The target's binding site sets a mixed chemical problem. Its middle is greasy, with M1, L9, V36, A38 and V39 offering hydrophobic surface, but the surroundings are heavily charged. K12, K16, R64 and K65 bring positive charge, while E5, E13 and E20 add scattered negative charge. A binder has to cover the greasy part without leaving its own charges facing like charges. The target is the tRNA(Arg) A34 adenosine deaminase TadA, from the Terrabacteria group, an enzyme that converts adenosine to inosine in the tRNA anticodon.

Target sequence: MNDIEIMQLGIKEAEKTMAENMGGPFGAAIVKDGEVIAVSSNHVLANNDPTAHAEVEAIRSACRKLGTYDLSGCEIYATGYPCPMCLSAIIWANIKKVFVCGLPEDAEKIGFRDDFIYRYIQDRMQDKDTLEIVELDRKPAQELYEKYAAMNKIIY

The binder is an 89-residue minibinder made of three helices. In the starting design, helix 2 does most of the work. L43, V44 and V47 cover the greasy patch, D37 and E46 pair with the target's K65 and K12, and R39 pairs with the target's E13.

Starting design: GSEAEKVRAFVEEVRREFLEVVRKYGKNEDYLVMIDDLRVKFLVFEVKMMGVNIEDPKEKEKVEELVKELKEIKKELDELIKEIRKALQ

Here is the predicted structure of the unmutated complex.
């Protein structure tokens, strides 16, 4: 399958699930070595889960199929431009390439916006009206991290 | 092979895999991955067929008959997916 055909997998999945009221009109596909590993769509409404974006769902499905948290060598096709959450998830999965179809302004026209999230991050997380971050005592977390390090467990 | 032979091989593959899903249903978690794999295979097949042009009328008729078989398997799979969604609510 070529890149256009792979993107169509995400488009068709999103078309079906949005008609069933499972989520917004966004799909994603993950490929490794020419093989389609996962095809998913937005399930925010179906799952009552604000993180169930197409990209996150596709990553979760691919990890389950491959039995790993590491999607090195995979590529992801996203029907819309990934929001900051999805970009972070893609980076955490070790995916190095994202193909996009729709751009942020396309989604904005129908009411799906994420520009305020980008601004919050660019503004060094200081806008309390968007999200207030309150620091508490660090010591219990530091002790927890030292215990983990002493156990010689995997870092990912 | 011919296009009809490729579609027949796919029908036989998905039929075998669906019967295995039914056999494993409710016994372990492997059937959930198998169900998702089948769903993706049907999507891939659908997209691939969008680009296929069959000129031979006999071959076209054979492919259409095989697609009917495939649609019945897909219908059974969709029904199973609906039942699983209900059970997880």
């Amino acid at each position: 399958m070529n890149d256009i055909e792979i993107m169509q997998l995400g488009i068709k999945e999103a078309e079906k699930t949005m008609a069933e009221n499972m989520g917004g009109p966004f799909g994603a596909a993950i490929v490794k070595d020419g093989e389609v590993i996962a095809v998913s769509s937005n399930h925010v409404l179906a799952n009552n889960d604000p993180t169930a974006h197409a990209e996150v769902e596709a990553i979760r499905s691919a990890c389950r199929k491959l039995g790993t948290y590491d999607l090195s060598g995979c590529e992801i096709y996203a029907t819309g431009y990934p929001c900051p959450m999805c970009l972070s998830a893609i980076i955490w999965a070790n995916i190095k390439k994202v193909f996009v179809c729709g751009l942020p302004e396309d989604a904005e026209k129908i009411g799906f916006r994420d520009d305020f999230i980008y601004r919050y991050i660019q503004d060094r997380m200081q806008d309390k009206d968007t999200l207030e971050i309150v620091e508490l005592d660090r010591k219990p977390a530091q002790e927890l991290y030292e215990k983990y390090a002493a156990m010689n467990k995997i870092i990912y | 092979g011919s296009e009809a032979e490729k579609v027949r091989a796919f029908v036989e593959e998905v039929r075998r895999e669906f019967l295995e899903v039914v056999r494993k249903y409710g016994k372990n978690e492997d059937y959930l991955v198998m169900i998702d794999d089948l769903r993706v295979k049907f999507l891939v097949f659908e997209v691939k067929m969008m680009g296929v042009n069959i000129e031979d009328p006999k071959e076209k008729e054979k492919v259409e008959e095989l697609v009917k078989e495939l649609k019945e398997i897909k219908k059974e799979l969709d029904e199973l997916i609906k039942e699983i969604r209900k059970a997880l609510q």

Everything said here about structure and binding is computed, and none of it has been measured in a laboratory. Each trial changes the parent sequence, meaning the best design so far, and a mutation is carried forward only if the result is predicted to bind better.

## Trial 1: K48F/D78R

K48 sits on helix 2 and D78 on helix 3. With both mutations, the design is expected to be a weaker binder, so the parent sequence stays as it was. Before the change, K48 rests against the target's M1, and D78 lies at the edge of contact with the target's K16. The model finds no dependable placement for the variant, so its new contacts cannot be read. One plausible factor is charge: D78R puts a positive side chain where a negative one had been near a lysine. The trial cannot separate the two mutations.

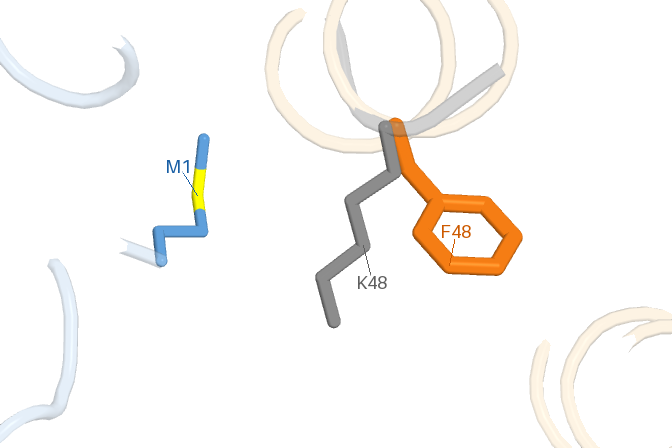
Close-up of K48F near the target's M1, with the old side chain in gray, the new one in orange and the target residue in blue. Here and below, any dashes link polar atoms that lie close in one sampled model; the text goes by what most predictions agree on, which may be fewer bonds.

## Trial 2: V47S

V47 is at the center of helix 2, and replacing it with serine yields a design predicted to bind about as well as its parent, which is kept. The valine touches the target's M1, E5, Q8, L9 and K12; the smaller, polar serine only grazes M1 and L9. Nearby, V44 loses L9 and E46 loses its salt bridge with K12, while D36 gains a hydrogen bond to the target's S61. That new bond may offset part of the loss, but the contacts alone do not explain so even a result.

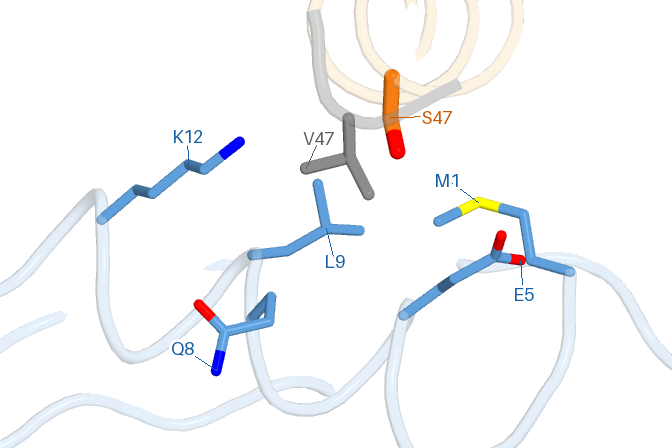
Close-up of V47S beside the target's M1, E5, Q8, L9 and K12.

## Trial 3: R39Y/L43E

Both positions are on the face of helix 2 that meets the target. This pair is expected to be a weaker binder, and the parent sequence is unchanged. In the parent, R39 forms a salt bridge with the target's E13 and a hydrogen bond to the backbone of V39, while L43 covers L9 and V39. No reliable pose emerges for the variant. A likely contributor is that L43E places a charge against a greasy patch, though R39Y also removes the partner of E13, and the two effects are not isolated.

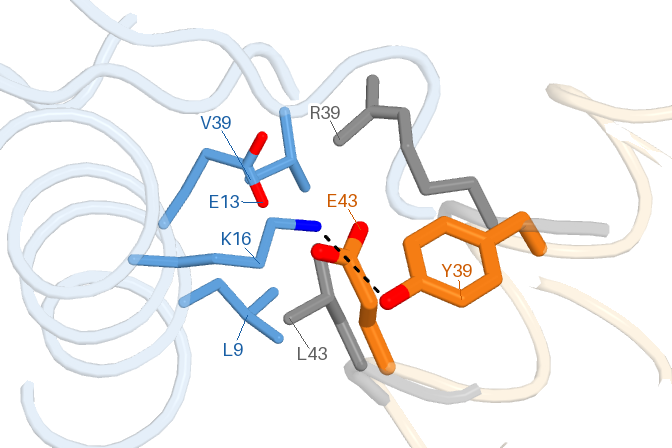
Close-up of L43E and R39Y with the target's L9, E13, K16 and V39.

## Trial 4: R39K/L43A

The same two positions change again, this time to lysine and alanine. The result is predicted to be a stronger binder than the parent, and both mutations are carried forward. A43 still covers the target's L9 and V39, while K39 only lightly touches E13, V39 and H43. The whole binder shifts: R15 and L19 on helix 1 now reach K16, and K27 reaches N47, while D37, V40 and V44 each give up a contact. The smaller alanine may let the helices settle differently, but the trial does not show which mutation matters.

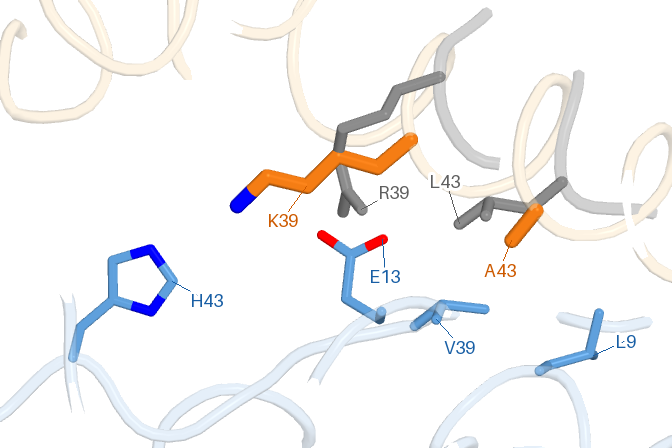
Close-up of L43A and R39K with the target's L9, E13, V39 and H43.

## Trial 5: K27Q/E46W

K27 lies in the loop after helix 1, and E46 is on helix 2. Changing both gives a design expected to be a much weaker binder, so neither is kept. In the parent, K27 rests on the target's N47 and E46 forms a salt bridge with K16. The variant has no trustworthy pose. Losing the negative charge that faces a lysine is a reasonable suspect, since tryptophan cannot replace it, but K27Q was changed alongside it and may share the blame.

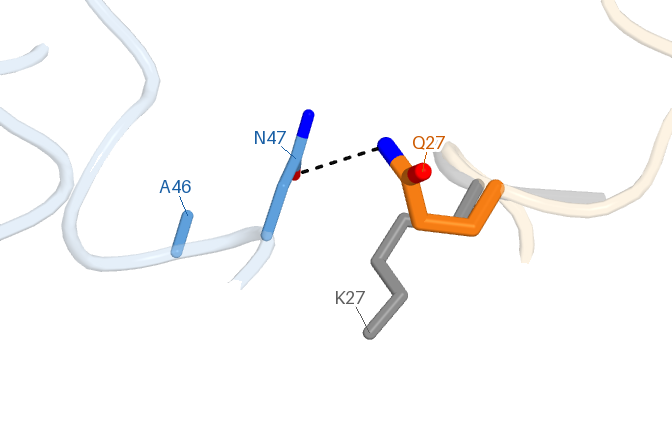
Close-up of K27Q near the target's A46 and N47.

## Trial 6: M50S

M50, toward the end of helix 2, becomes serine, and the predicted binding is about the same. The parent sequence stays. Methionine covers the target's Q8 and K12, whereas serine just brushes K12. Elsewhere, K39 moves onto E13 and V47 onto K12. These gains may compensate for the shorter side chain, which would fit a position at the rim of the interface.

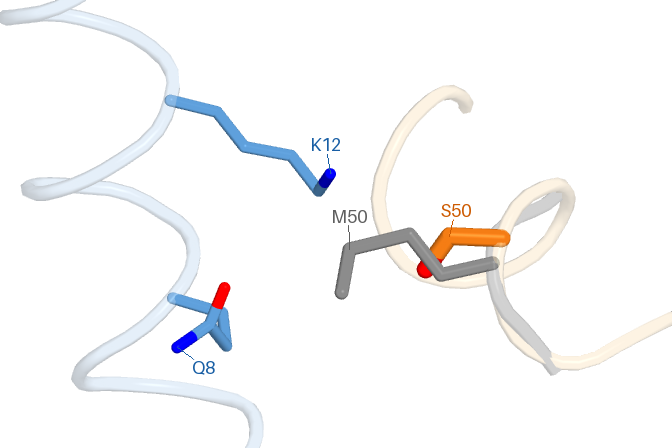
Close-up of M50S with the target's Q8 and K12.

## Trial 7: L32I/K39S

L32 sits near the start of helix 2, with K39 further along. Together the mutations make a design that is expected to be a weaker binder, and the parent is retained. I32 keeps the contact with the target's R64 that L32 had. S39, however, retains only a faint touch on V39, losing E13 and H43, even as V44 regains L9. The loss of a positive charge near E13 is the more visible change, though L32I cannot be ruled out as a cause.

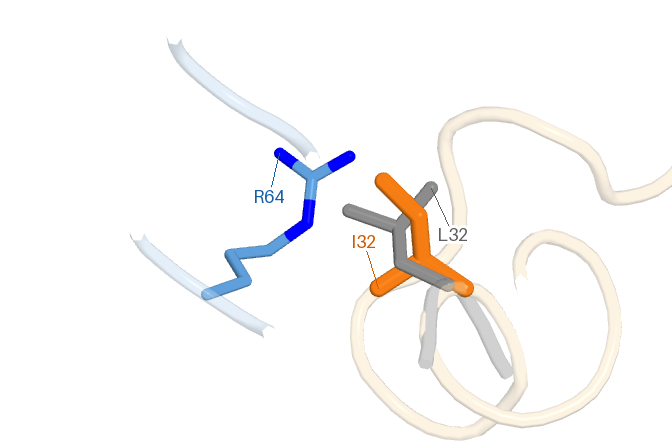
Close-up of L32I against the target's R64.

## Trial 8: L19M/V33G

L19 is on helix 1, facing the target; V33 is on helix 2 and has no steady contact with it. The pair is predicted to be a stronger binder, and both mutations join the parent sequence. L19 touches only the target's K16, while M19 reaches K16, T17 and M22, and E46 also settles against K16. Methionine's long, flexible side chain plausibly suits this spot. What V33G contributes is unknown, since the contacts show nothing at that position.

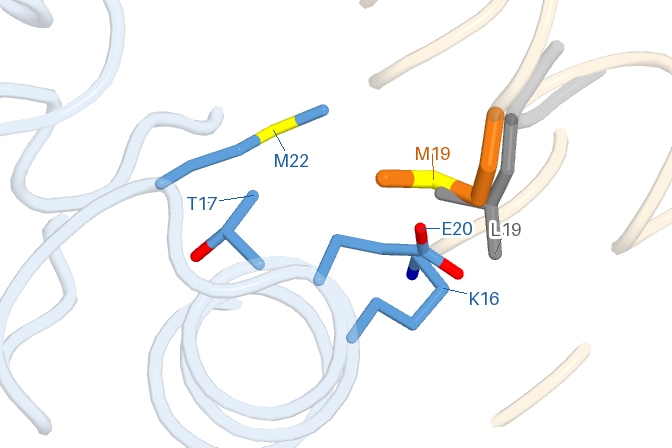
Close-up of L19M with the target's K16, T17, E20 and M22.

## Trial 9: L32M

Position 32 is tested alone, with methionine in place of leucine. Predicted binding is about equal to the parent's, which remains in place. Both side chains rest on the target's R64. Two hydrophobic residues of similar size making the same contact would be expected to behave alike.

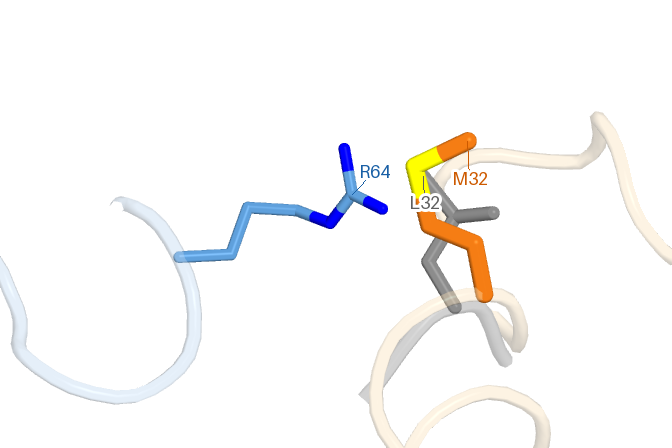
Close-up of L32M against the target's R64.

## Trial 10: R15I

R15 is on helix 1, close to the target's K16. Swapping it for isoleucine gives a design expected to be a stronger binder, and the mutation is carried forward. Both side chains touch K16, but arginine brings positive charge next to positive charge, and isoleucine does not. Relief from that repulsion is the likely reason. K39 also gains contact with E13 and E46 with K12, while F42 loses K16.

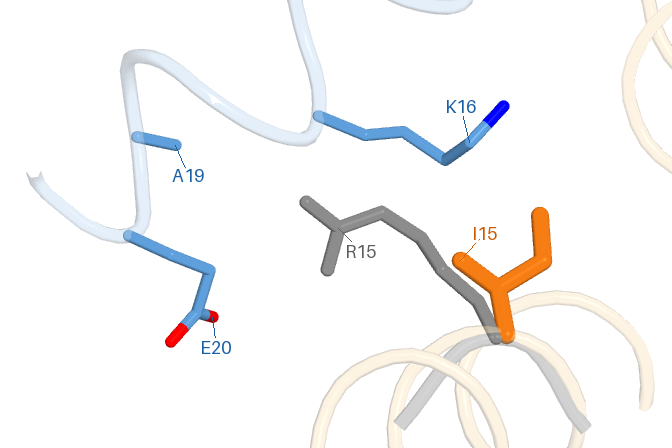
Close-up of R15I with the target's K16, A19 and E20.

## Trial 11: L88E

L88 lies near the end of helix 3 and makes no steady contact with the target. With glutamate there, the design is predicted to be a much weaker binder, so the parent stays. No dependable pose is found, and the interface contacts offer no explanation. Leucine may instead help hold the binder's own helices together, a role a charged side chain would fill poorly.

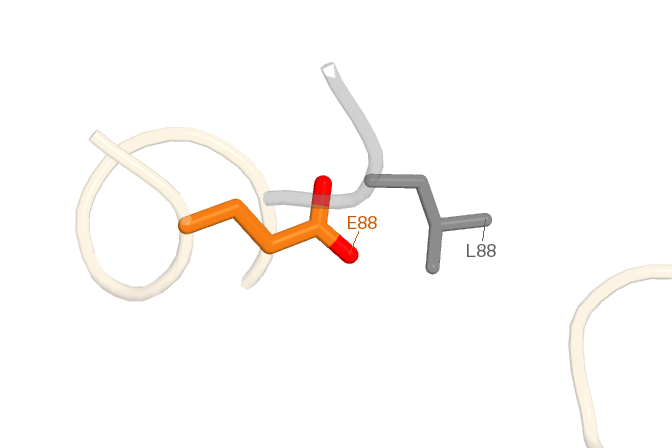
Close-up of L88E, with the variant laid onto the earlier design's pose and no target residue near enough to be drawn.

## Trial 12: V22I/D36E

V22 on helix 1 touches the target's M22; D36 on helix 2 hydrogen-bonds to S61 and forms a salt bridge with R64. Changing both leaves a design expected to be a much weaker binder, and neither mutation is kept. The variant's pose cannot be trusted. Glutamate has the same charge as aspartate but is longer, so the fit between S61 and R64 may suffer. V22I could equally be responsible.

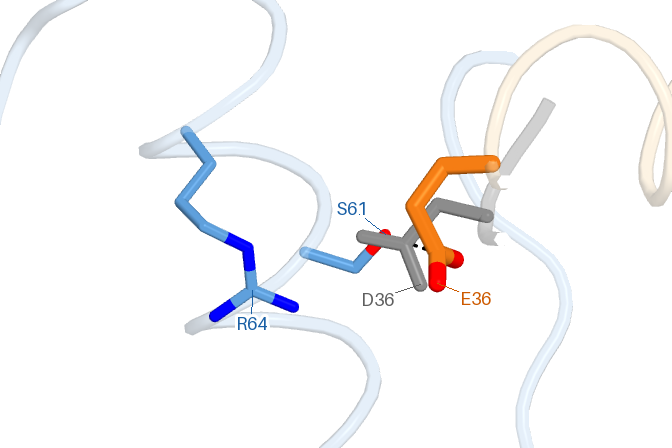
Close-up of D36E with the target's S61 and R64.

## Trial 13: M34K

M34, on helix 2, has no steady target contact, and neither does the lysine that replaces it. The computed binding is about the same, and the parent is unchanged. A position away from the interface can plausibly accept a charge at little cost.

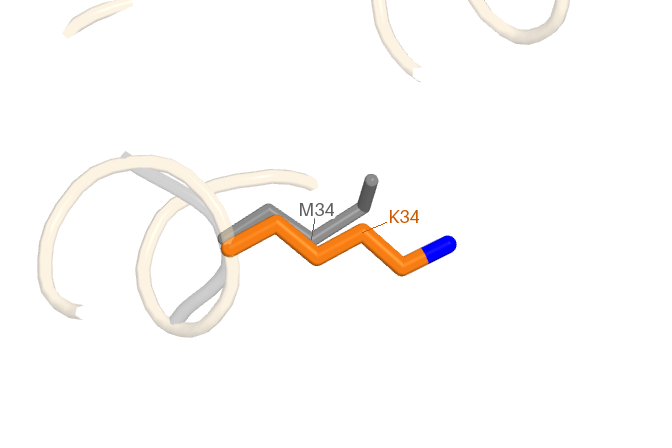
Close-up of M34K, with no target residue near enough to be drawn.

## Trial 14: F45L/I54L

F45 is on helix 2 and I54 in the loop beyond it. This variant is expected to bind about as strongly as the parent, which stays. Neither position touches the target steadily before or after, and both remain hydrophobic, which may be why little changes.

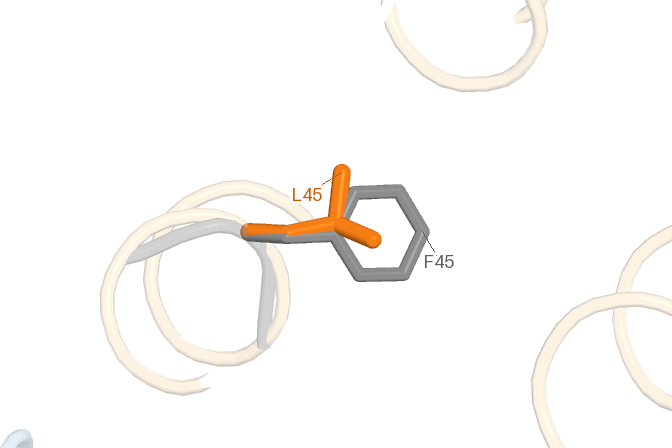
Close-up of F45L, with no target residue near enough to be drawn.

## Trial 15: F10W/L32M

F10, on helix 1, becomes tryptophan alongside the L32M change seen earlier. Again the prediction is binding about equal to the parent's, and nothing is carried forward. Position 10 has no steady target contact with either aromatic residue, and M32 rests on the target's R64 just as L32 does.

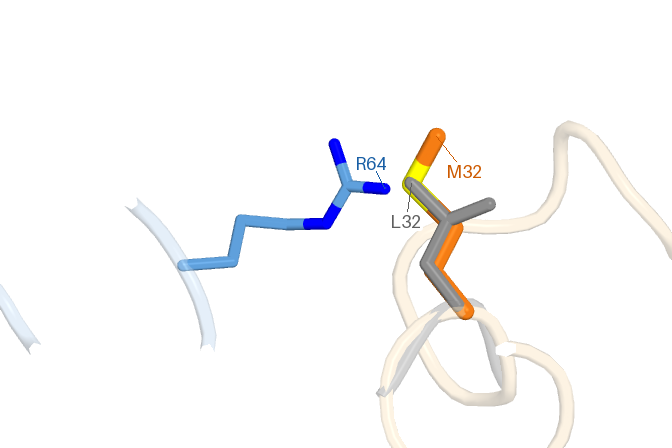
Close-up of L32M, from the pair with F10W, against the target's R64.

## Trial 16: F10W/M34K

Two mutations already seen are combined here, and the design is predicted to be neither a stronger nor a weaker binder than the parent. The parent sequence stands. Neither position contacts the target steadily in either form, so the interface gives no reason to expect a difference.

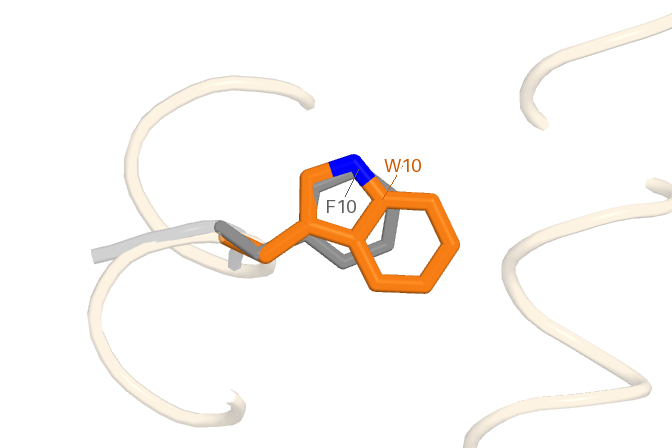
Close-up of F10W, with no target residue near enough to be drawn.

## The final design

The best design is the one reached in trial 10, carrying R15I, L19M, V33G, R39K and L43A. It is expected to be a much stronger binder than the starting design.

Final design: GSEAEKVRAFVEEVIREFMEVVRKYGKNEDYLGMIDDLKVKFAVFEVKMMGVNIEDPKEKEKVEELVKELKEIKKELDELIKEIRKALQ

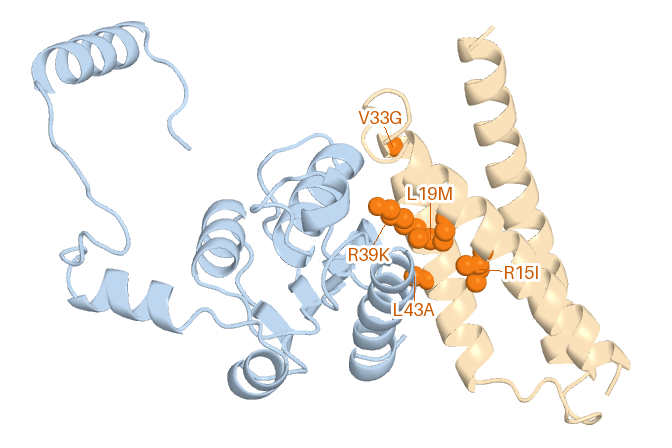
The whole final complex, with the target in pale blue, the binder in pale orange, and the side chains that differ from the start as orange spheres.

## What this target wants from a binder

The predictions favor a binder that uses helices 1 and 2 together. On helix 1, position 15 should be hydrophobic rather than positive beside the target's K16, the clearest single lesson here. Methionine at 19 looks favorable, though it arrived with V33G.

On helix 2, position 43 seems to want a small hydrophobic residue against L9 and V39; glutamate there came with a weaker prediction, although position 39 changed too. Position 39 appears to suit a positive side chain near E13. Acids at 36, 37 and 46 answer the target's R64, K65 and K16, and are best left alone: the variants that altered 36 or 46 fared much worse, each with a second mutation. Position 32 accepts leucine or methionine against R64. Serine is tolerated at 47 and 50, so contact alone does not make a position critical.

The main things to avoid are positive charge facing the target's lysines, negative charge against its greasy patch, and a charge at position 88, which appears to matter without touching the target.